# Antibody variants against secondary thiamine-phosphate synthase enzyme

The target was secondary thiamine-phosphate synthase enzyme: MVCLNYEIELSSSARTDIFDVTEEVQKVVLQSGLKKGLVTVHTPGSTAAVTTIEYESGALSDFTRVLENLAPVDGEYAHNARWGDGNGYSHVRAALLGPSLCVPVKDGGALLGAWQQIIVLDFDNRPRKRRVIIQVLGERG

The starting Fv, with its heavy (HC) and light (LC) chains each numbered sequentially, was: VH: QVQLVQSGAEVKKPGASVKVSCKASGYTFTKHKMHWVRQAPGQGLEWMGYIRPESGVTKYNEKFKGKATMTSDTSASTAYMELSSLRSDDTAVYYCARLEKPMSIALDYWGQGTTVTVSS VL: DIVMTQSPSTLSASVGDRVTITCKASQSTVDGPAWYQQKPGKAPKLLISDSSKLQSGVPSRFSGSGSGTEFTLTISSLQPDDFATYFCQQAQTHRFTFGQGTKLEIK

Predicted starting complex, target first:
């Protein structure tokens, strides 16, 4: 049984960024030599999230529109009133989606469909560097 | 009956452009991604990319970015692929092929192929 | 990108033989591969999807199997019409990859 951690860093803009990290995750899983196990993708912080989507402009546009309907950027948030940072929507969006995703691994591959990409969403209202932790757990043989 | 009918063979000089058409019939054109695959003489199949006809969204094999441009005309149920700045190594048969269904990776119907020959 | 490696590159066989073509993926995915038959001067024809699902109109002597990274196409009793080139195909992250092909020749 092995447990290995890898990291990647993403550079976000002042607006919501959606990053396709699937290729990086599949490289990590392949290099791990796992025959079976799990890979976890996690972004530390309260204003970012991890999920899957078909990574193409139509699906991303639809997803962004639904997020705006549920947690509008210009909505009224108690977080903003208390802390004055204007990012209440970021916290709500991140909490709705969650910061981590776990995918089964077999024979050096994360078991994703061809039309299923792992995305990291940065909802913060400022540019920043985001850490993405990729942890593999399983057996090599 | 699903059918993909491609435009005829083309002979071009280096530096020219060519636009290959693929007319679909027998199904709802906008419900299936359309792929393009090339086959150089004596060689295997090489995936070039696809277009989603309903939105115009494309995905290209990195090798063909800047070389190939995929478009579609939903009113004519026709997909197009344009090759620019042709070179002799662009000589190949170019196929259109439709994706079987949204979650599939299988290409269930293929056009007859369009031979593009690039010679000086 | 996922790499699909076929073996053998060329296969000589007689009518009635059982033949097996192998395709190895560089990485496992959830999607089973597709298999295609191509005759000279013709477009490829889909034989099998999702590793083992036989397409309509394809003779039952064709079968596909495998999981993980190793997949096979089997012709249980080779017929004269089966001499062709065969390709496996996989996809990952929107990108499609074909094996290099196996030419099946009659002895």
């Amino acid at each position: 049984m092995v447990c290995l951690n890898y990291e990647i860093e993403l550079s976000s803009s002042a607006r919501t960024d959606i990053f396709d990290v699937t290729e990086e995750v599949q490289k990590v899983v392949l290099q791990s030599g796992l025959k079976k196990g799990l890979v976890t993708v996690h972004t530390p912080g309260s204003t970012a999230a991890v999920t899957t989507i078909e990574y193409e402009s139509g699906a991303l546009s639809d997803f962004t529109r639904v997020l705006e309907n549920l947690a509008p950027v210009d909505g009224e948030y108690a977080h903003n009133a208390r802390w004055g940072d204007g990012n209440g929507y970021s916290h709500v969006r991140a909490a709705l989606l969650g910061p981590s995703l776990c995918v089964p691994v077999k024979d050096g591959g994360a078991l994703l469909g061809a039309w299923q990409q792992i995305i990291v969403l940065d909802f913060d209202n400022r540019p920043r560097k985001r850490r993405v932790i990729i942890q593999v757990l399983g057996e090599r043989g | 009956q699903v059918q993909l009918v491609q435009s005829g063979a083309e002979v071009k000089k280096p530096g020219a452009s060519v636009k290959v058409s693929c007319k679909a019939s027998g199904y709802t054109f906008t419900k299936h991604k359309m792929h393009w695959v090339r086959q150089a003489p004596g060689q295997g199949l090489e995936w070039m990319g696809y277009i989603r006809p309903e939105s115009g969204v494309t995905k290209y094999n990195e090798k063909f970015k800047g070389k190939a441009t995929m478009t579609s005309d939903t009113s004519a149920s026709t997909a197009y692929m344009e090759l620019s700045s042709l070179r002799s190594d662009d000589t190949a048969v170019y196929y259109c092929a439709r994706l079987e269904k949204p979650m599939s990776i299988a290409l269930d119907y293929w056009g007859q192929g369009t031979t593009v020959t690039v010679s000086s | 990108d996922i790499v699909m490696t076929q073996s053998p590159s060329t296969l000589s066989a007689s009518v009635g033989d059982r033949v097996t073509i192998t395709c190895k993926a560089s990485q496992s995915t959830v999607d089973g591969p597709a298999w295609y038959q191509q005759k000279p001067g013709k477009a490829p024809k889909l034989l099998i999807s999702d590793s083992s699902k036989l397409q309509s109109g394809v003779p039952s002597r064709f079968s596909g199997s495998g999981s993980g990274t190793e997949f096979t196409l089997t012709i249980s009793s080779l017929q004269p019409d089966d001499f062709a080139t065969y390709f496996c195909q996989q996809a990952q992250t929107h990108r499609f990859t074909f094996g290099q092909g196996t030419k099946l020749e009659i002895k």

All structures and changes in binding described here were predicted by computer, and none was measured at the bench.

## LC F96I

Predicted affinity was lower with LC F96I, so the starting Fv remained the working design. The CDR-L3 phenylalanine had rested against target W115, and the mutant could not be placed reliably. A smaller, branched side chain was probably a poor substitute for a ring beside the indole.

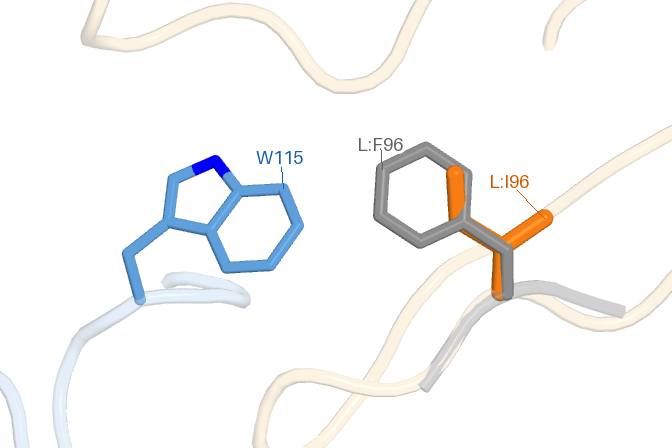
LC F96I beside target W115, with the old side chain gray, the new one orange and target residues blue. In every panel, a dashed line is a polar contact in that particular model; a bond that most other predictions lack is treated as absent in the text.

## LC T93N

LC T93N gave a predicted gain and entered the working design. Threonine had only grazed target T22, A114 and Q117, whereas asparagine settled against T22 and hydrogen-bonded to Q117, presumably because its amide reached farther. In CDR-L1, LC S28 gained a hydrogen bond to target D107 and LC T29 one to the target L112 backbone, while LC Q27 lost its bonds to target Q26.

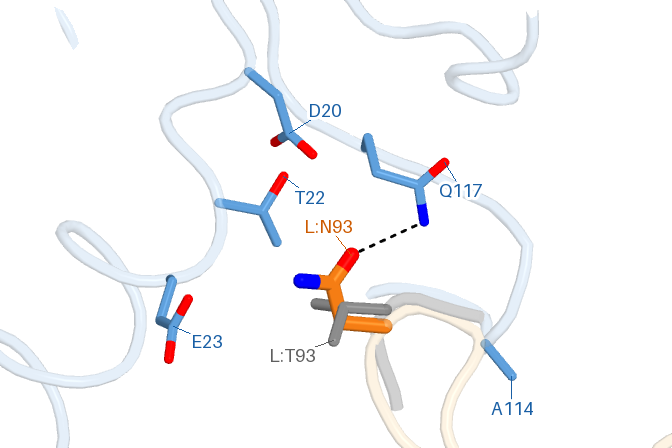
LC T93N with target D20, T22, E23, A114 and Q117.

## HC K33W

The modelled interaction got much weaker with HC K33W, which was dropped. The CDR-H1 lysine had formed a salt bridge with target E54 while lying against W115. The mutant had no dependable pose, and either lost charge or added bulk could have been responsible.

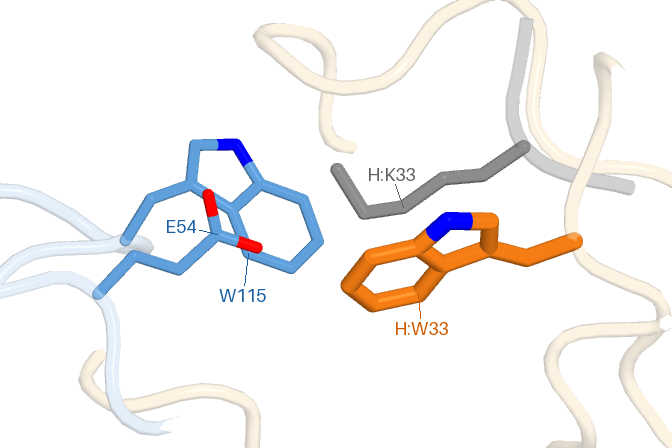
HC K33W with target E54 and W115.

## HC R52Y

HC R52Y left predicted affinity essentially unchanged and was not kept. The CDR-H2 arginine had paired with target E54 and leaned on E56, while tyrosine found no consistent partner. That salt bridge apparently contributed little, perhaps because its attraction was offset by the cost of shedding water.

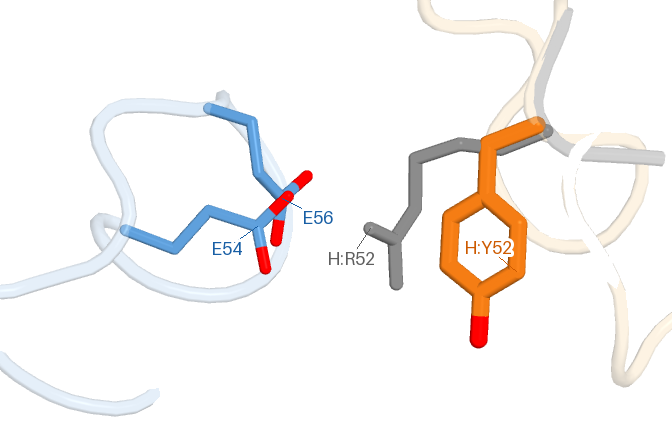
HC R52Y with target E54 and E56.

## LC D31L and LC N93M

Together, LC D31L and N93M caused a large predicted loss, and both were discarded. The aspartate had hydrogen-bonded to the target A114 backbone, and the asparagine to target Q117. Neither hydrophobic replacement could be expected to preserve those bonds, but the mutant's placement was uncertain and the two effects could not be separated.

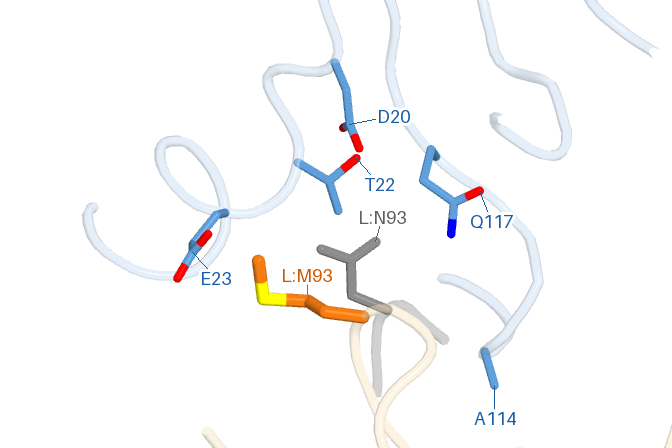
LC N93M overlaid on the earlier pose, with target D20, T22, E23, A114 and Q117.

## HC I105R

The HC I105R mutant scored far below the working design and was set aside. This CDR-H3 isoleucine had only brushed target A114 and W115, so its contacts did not explain the size of the drop. No reliable complex emerged; a long, charged side chain may have crowded the site or disturbed the loop.

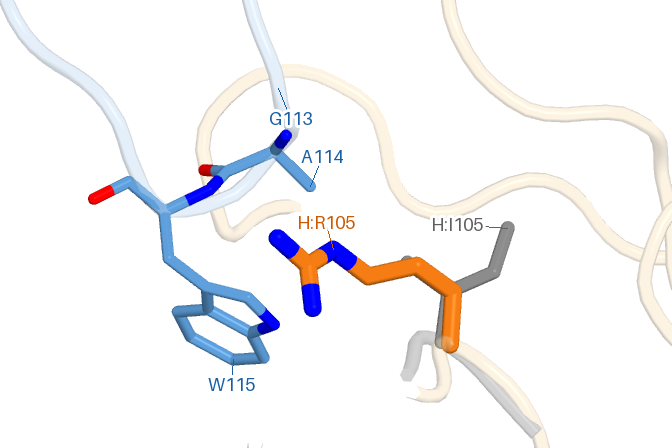
HC I105R overlaid on the earlier pose, with target G113, A114 and W115.

## HC S104T and HC I105L

With HC S104T and I105L, the Fv was predicted to bind much more weakly, and neither was retained. Serine had made a backbone hydrogen bond with target W115, next to the isoleucine's glancing contact. Both replacements were conservative, yet the pair gave no trustworthy pose, suggesting that this stretch of CDR-H3 was sensitive to shape.

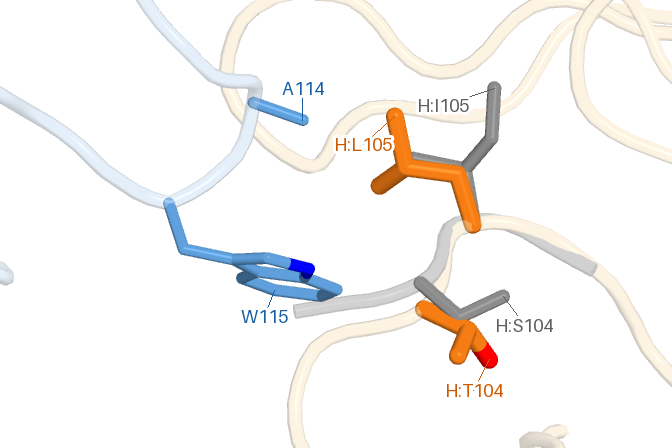
HC S104T and I105L overlaid on the earlier pose, with target A114 and W115.

## LC V30R

LC V30R sharply lowered predicted affinity, so valine stayed. It had nestled against target L111 and L112, a hydrophobic patch that probably offered nothing to compensate for burying a guanidinium group. The mutant's pose was too uncertain to assign new contacts.

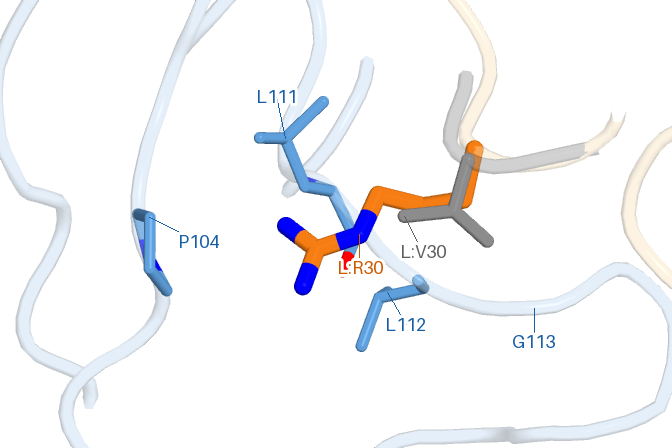
LC V30R overlaid on the earlier pose, with target P104, L111, L112 and G113.

## LC Q27M and LC A91L

Combining LC Q27M with A91L weakened the modelled interaction, and the pair was dropped. Methionine gave up glutamine's hydrogen bond to the target G108 backbone and only skimmed the surface. Leucine pressed against target A114 and W115, where alanine had scarcely reached A114. LC D1 also came near the like-charged target E23, leaving several possible causes.

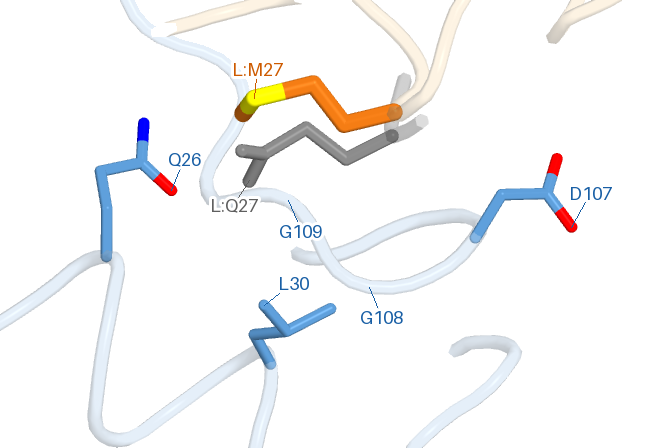
LC Q27M with target Q26, L30, D107, G108 and G109.

## LC A91I

LC A91I brought a predicted loss and was not adopted. Isoleucine made fuller contact with target A114 and W115 than alanine had, but backbone hydrogen bonds from HC P102 to target W115 and from LC T29 to target L112 disappeared. As with leucine, the extra bulk may have nudged neighboring loops out of position.

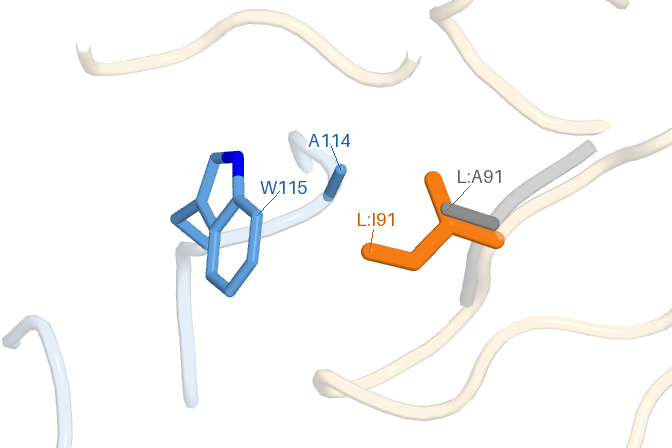
LC A91I with target A114 and W115.

## LC S28T and LC N93T

The mutant carrying LC S28T and N93T scored below the working design and went no further. LC T28 still bonded to the target D107 backbone, but lacked serine's additional bond to D107 and its contact with target K106. LC T93 touched target T22 without bonding to Q117. Undoing T93N plausibly explained some of the loss, leaving the effect of S28T unresolved.

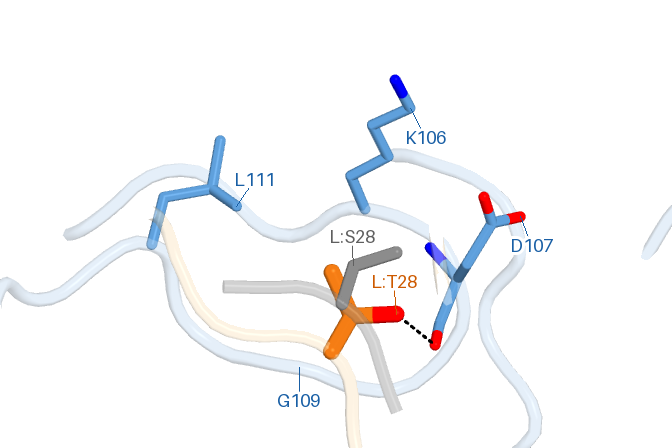
LC S28T with target K106, D107, G109 and L111.

## HC S104Y

Predicted affinity was far lower for HC S104Y, and serine was retained. Its backbone hydrogen bond with target W115 implied a close approach, probably with no room for a phenol ring. The mutant could not be positioned with any certainty.

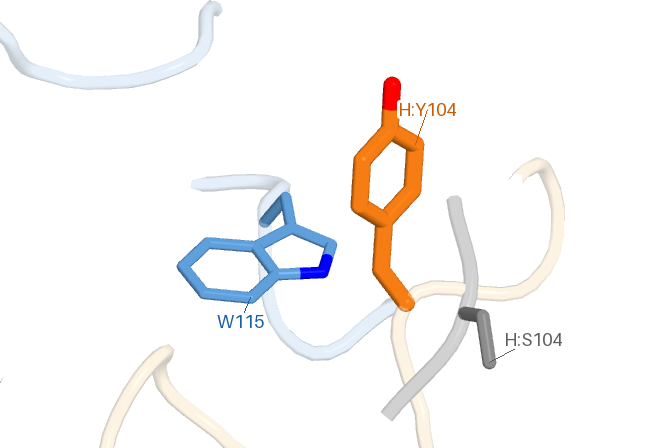
HC S104Y overlaid on the earlier pose, with target W115.

## HC V57D

The HC V57D mutant was predicted to bind more tightly and became the working design. The CDR-H2 valine had hardly engaged target E56 and S57, whereas aspartate hydrogen-bonded to both the backbone and side chain of S57. Those bonds apparently outweighed any repulsion from nearby E56, as well as the loss of LC V30's contact with target L112.

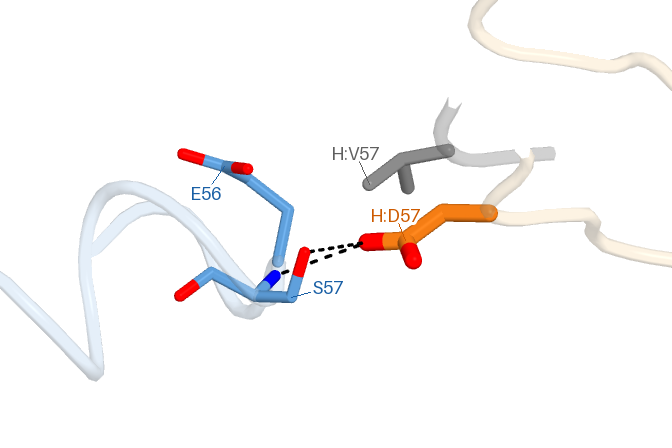
HC V57D with target E56 and S57.

## HC D57L

A large predicted loss followed HC D57L, so aspartate stayed. Leucine lay against target E56 and removed the like-charge pairing, but forfeited the bonds to target S57. Taken with valine, this suggested that the position needed a hydrogen-bond acceptor more than hydrophobic contact.

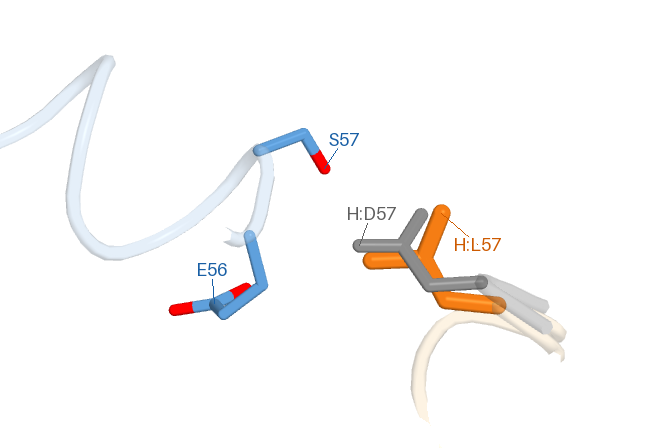
HC D57L with target E56 and S57.

## LC H94R and LC R95K

The modelled interaction got stronger with LC H94R and R95K, and both joined the working design. LC R94 preserved histidine's backbone bond with target A114 and its contacts with W115 and Q117, while adding a salt bridge to target D20 and a hydrogen bond to the Y55 backbone. LC K95 maintained the salt bridge to target E23. The new contacts pointed to R94's reach and charge, although neither replacement was tested alone.

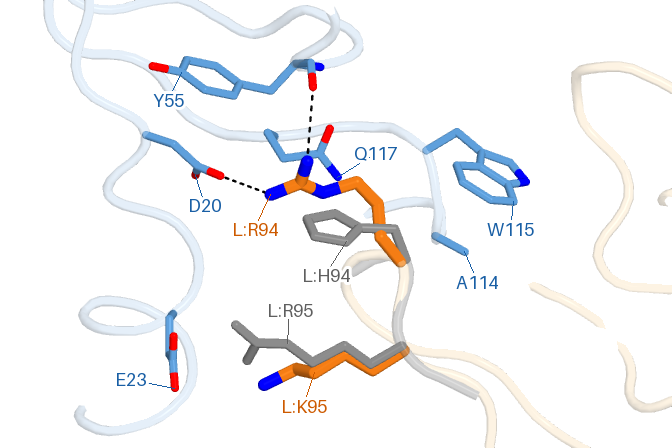
LC H94R and R95K with target D20, E23, Y55, A114, W115 and Q117.

## LC S28I

LC S28I lowered predicted affinity and was discarded. Isoleucine spread across target K106, D107, G109 and L111, but serine's hydrogen bonds with D107 were gone, as was the contact between framework LC T69 and that aspartate. A small polar residue seemed to suit this loop better than a broad hydrophobic one.

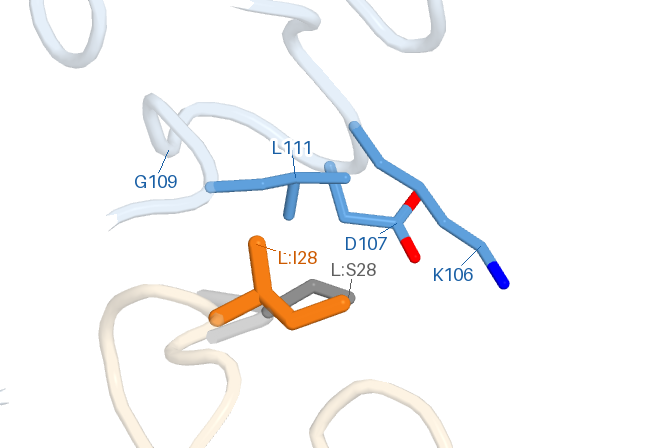
LC S28I with target K106, D107, G109 and L111.

## HC Y50F

HC Y50F scored about level with the working design, which kept its tyrosine. Either ring sat against target W115, so the hydroxyl appeared dispensable. HC R52 lost a salt bridge, by then with target E56, at no evident cost.

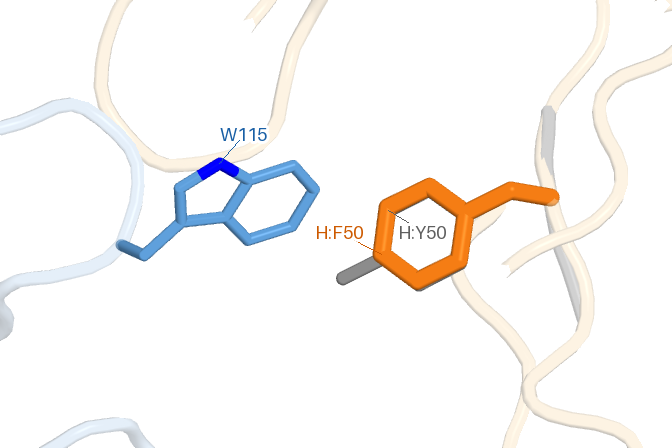
HC Y50F with target W115.

## The final design and the target's preferences

The best design carried HC V57D with LC T93N, H94R and R95K. It scored far above the start and had a confidently modelled interface.

Its sequence was: VH: QVQLVQSGAEVKKPGASVKVSCKASGYTFTKHKMHWVRQAPGQGLEWMGYIRPESGDTKYNEKFKGKATMTSDTSASTAYMELSSLRSDDTAVYYCARLEKPMSIALDYWGQGTTVTVSS VL: DIVMTQSPSTLSASVGDRVTITCKASQSTVDGPAWYQQKPGKAPKLLISDSSKLQSGVPSRFSGSGSGTEFTLTISSLQPDDFATYFCQQAQNRKFTFGQGTKLEIK

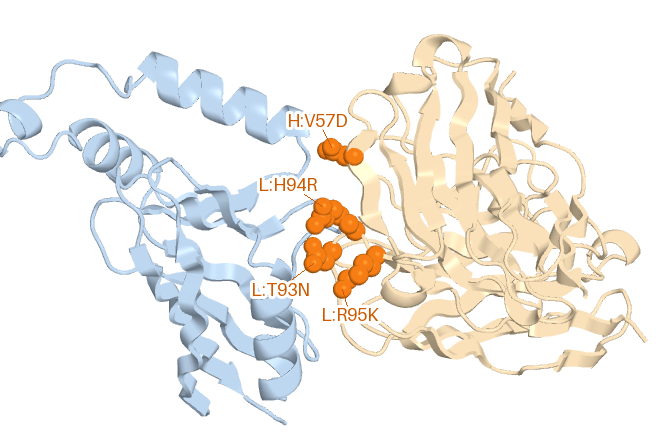
The final complex, with the target pale blue, the binder pale orange and side chains that differ from the start as orange spheres.

The predictions favored a snug enclosure of target W115, formed by aromatic rings at LC 96 and HC 50, leucine at HC 99, and a lysine at HC 33 that also paired with target E54. Alongside these, they favored keeping HC S104 and I105, a small residue at LC 91 and a compact hydrophobic one at LC 30, against target L111.

Around that core, they favored polar partners: HC D57 for target S57, LC N93 for target Q117 and LC S28 for target D107. Support for LC R94 and K95 opposite target D20 and E23, and for LC D31 at the target A114 backbone, came only from paired replacements. HC R52 tolerated tyrosine. The changes to avoid were extra bulk near target W115, positive charge against target L111 and L112, and trading well-placed hydrogen bonds for hydrophobic contact.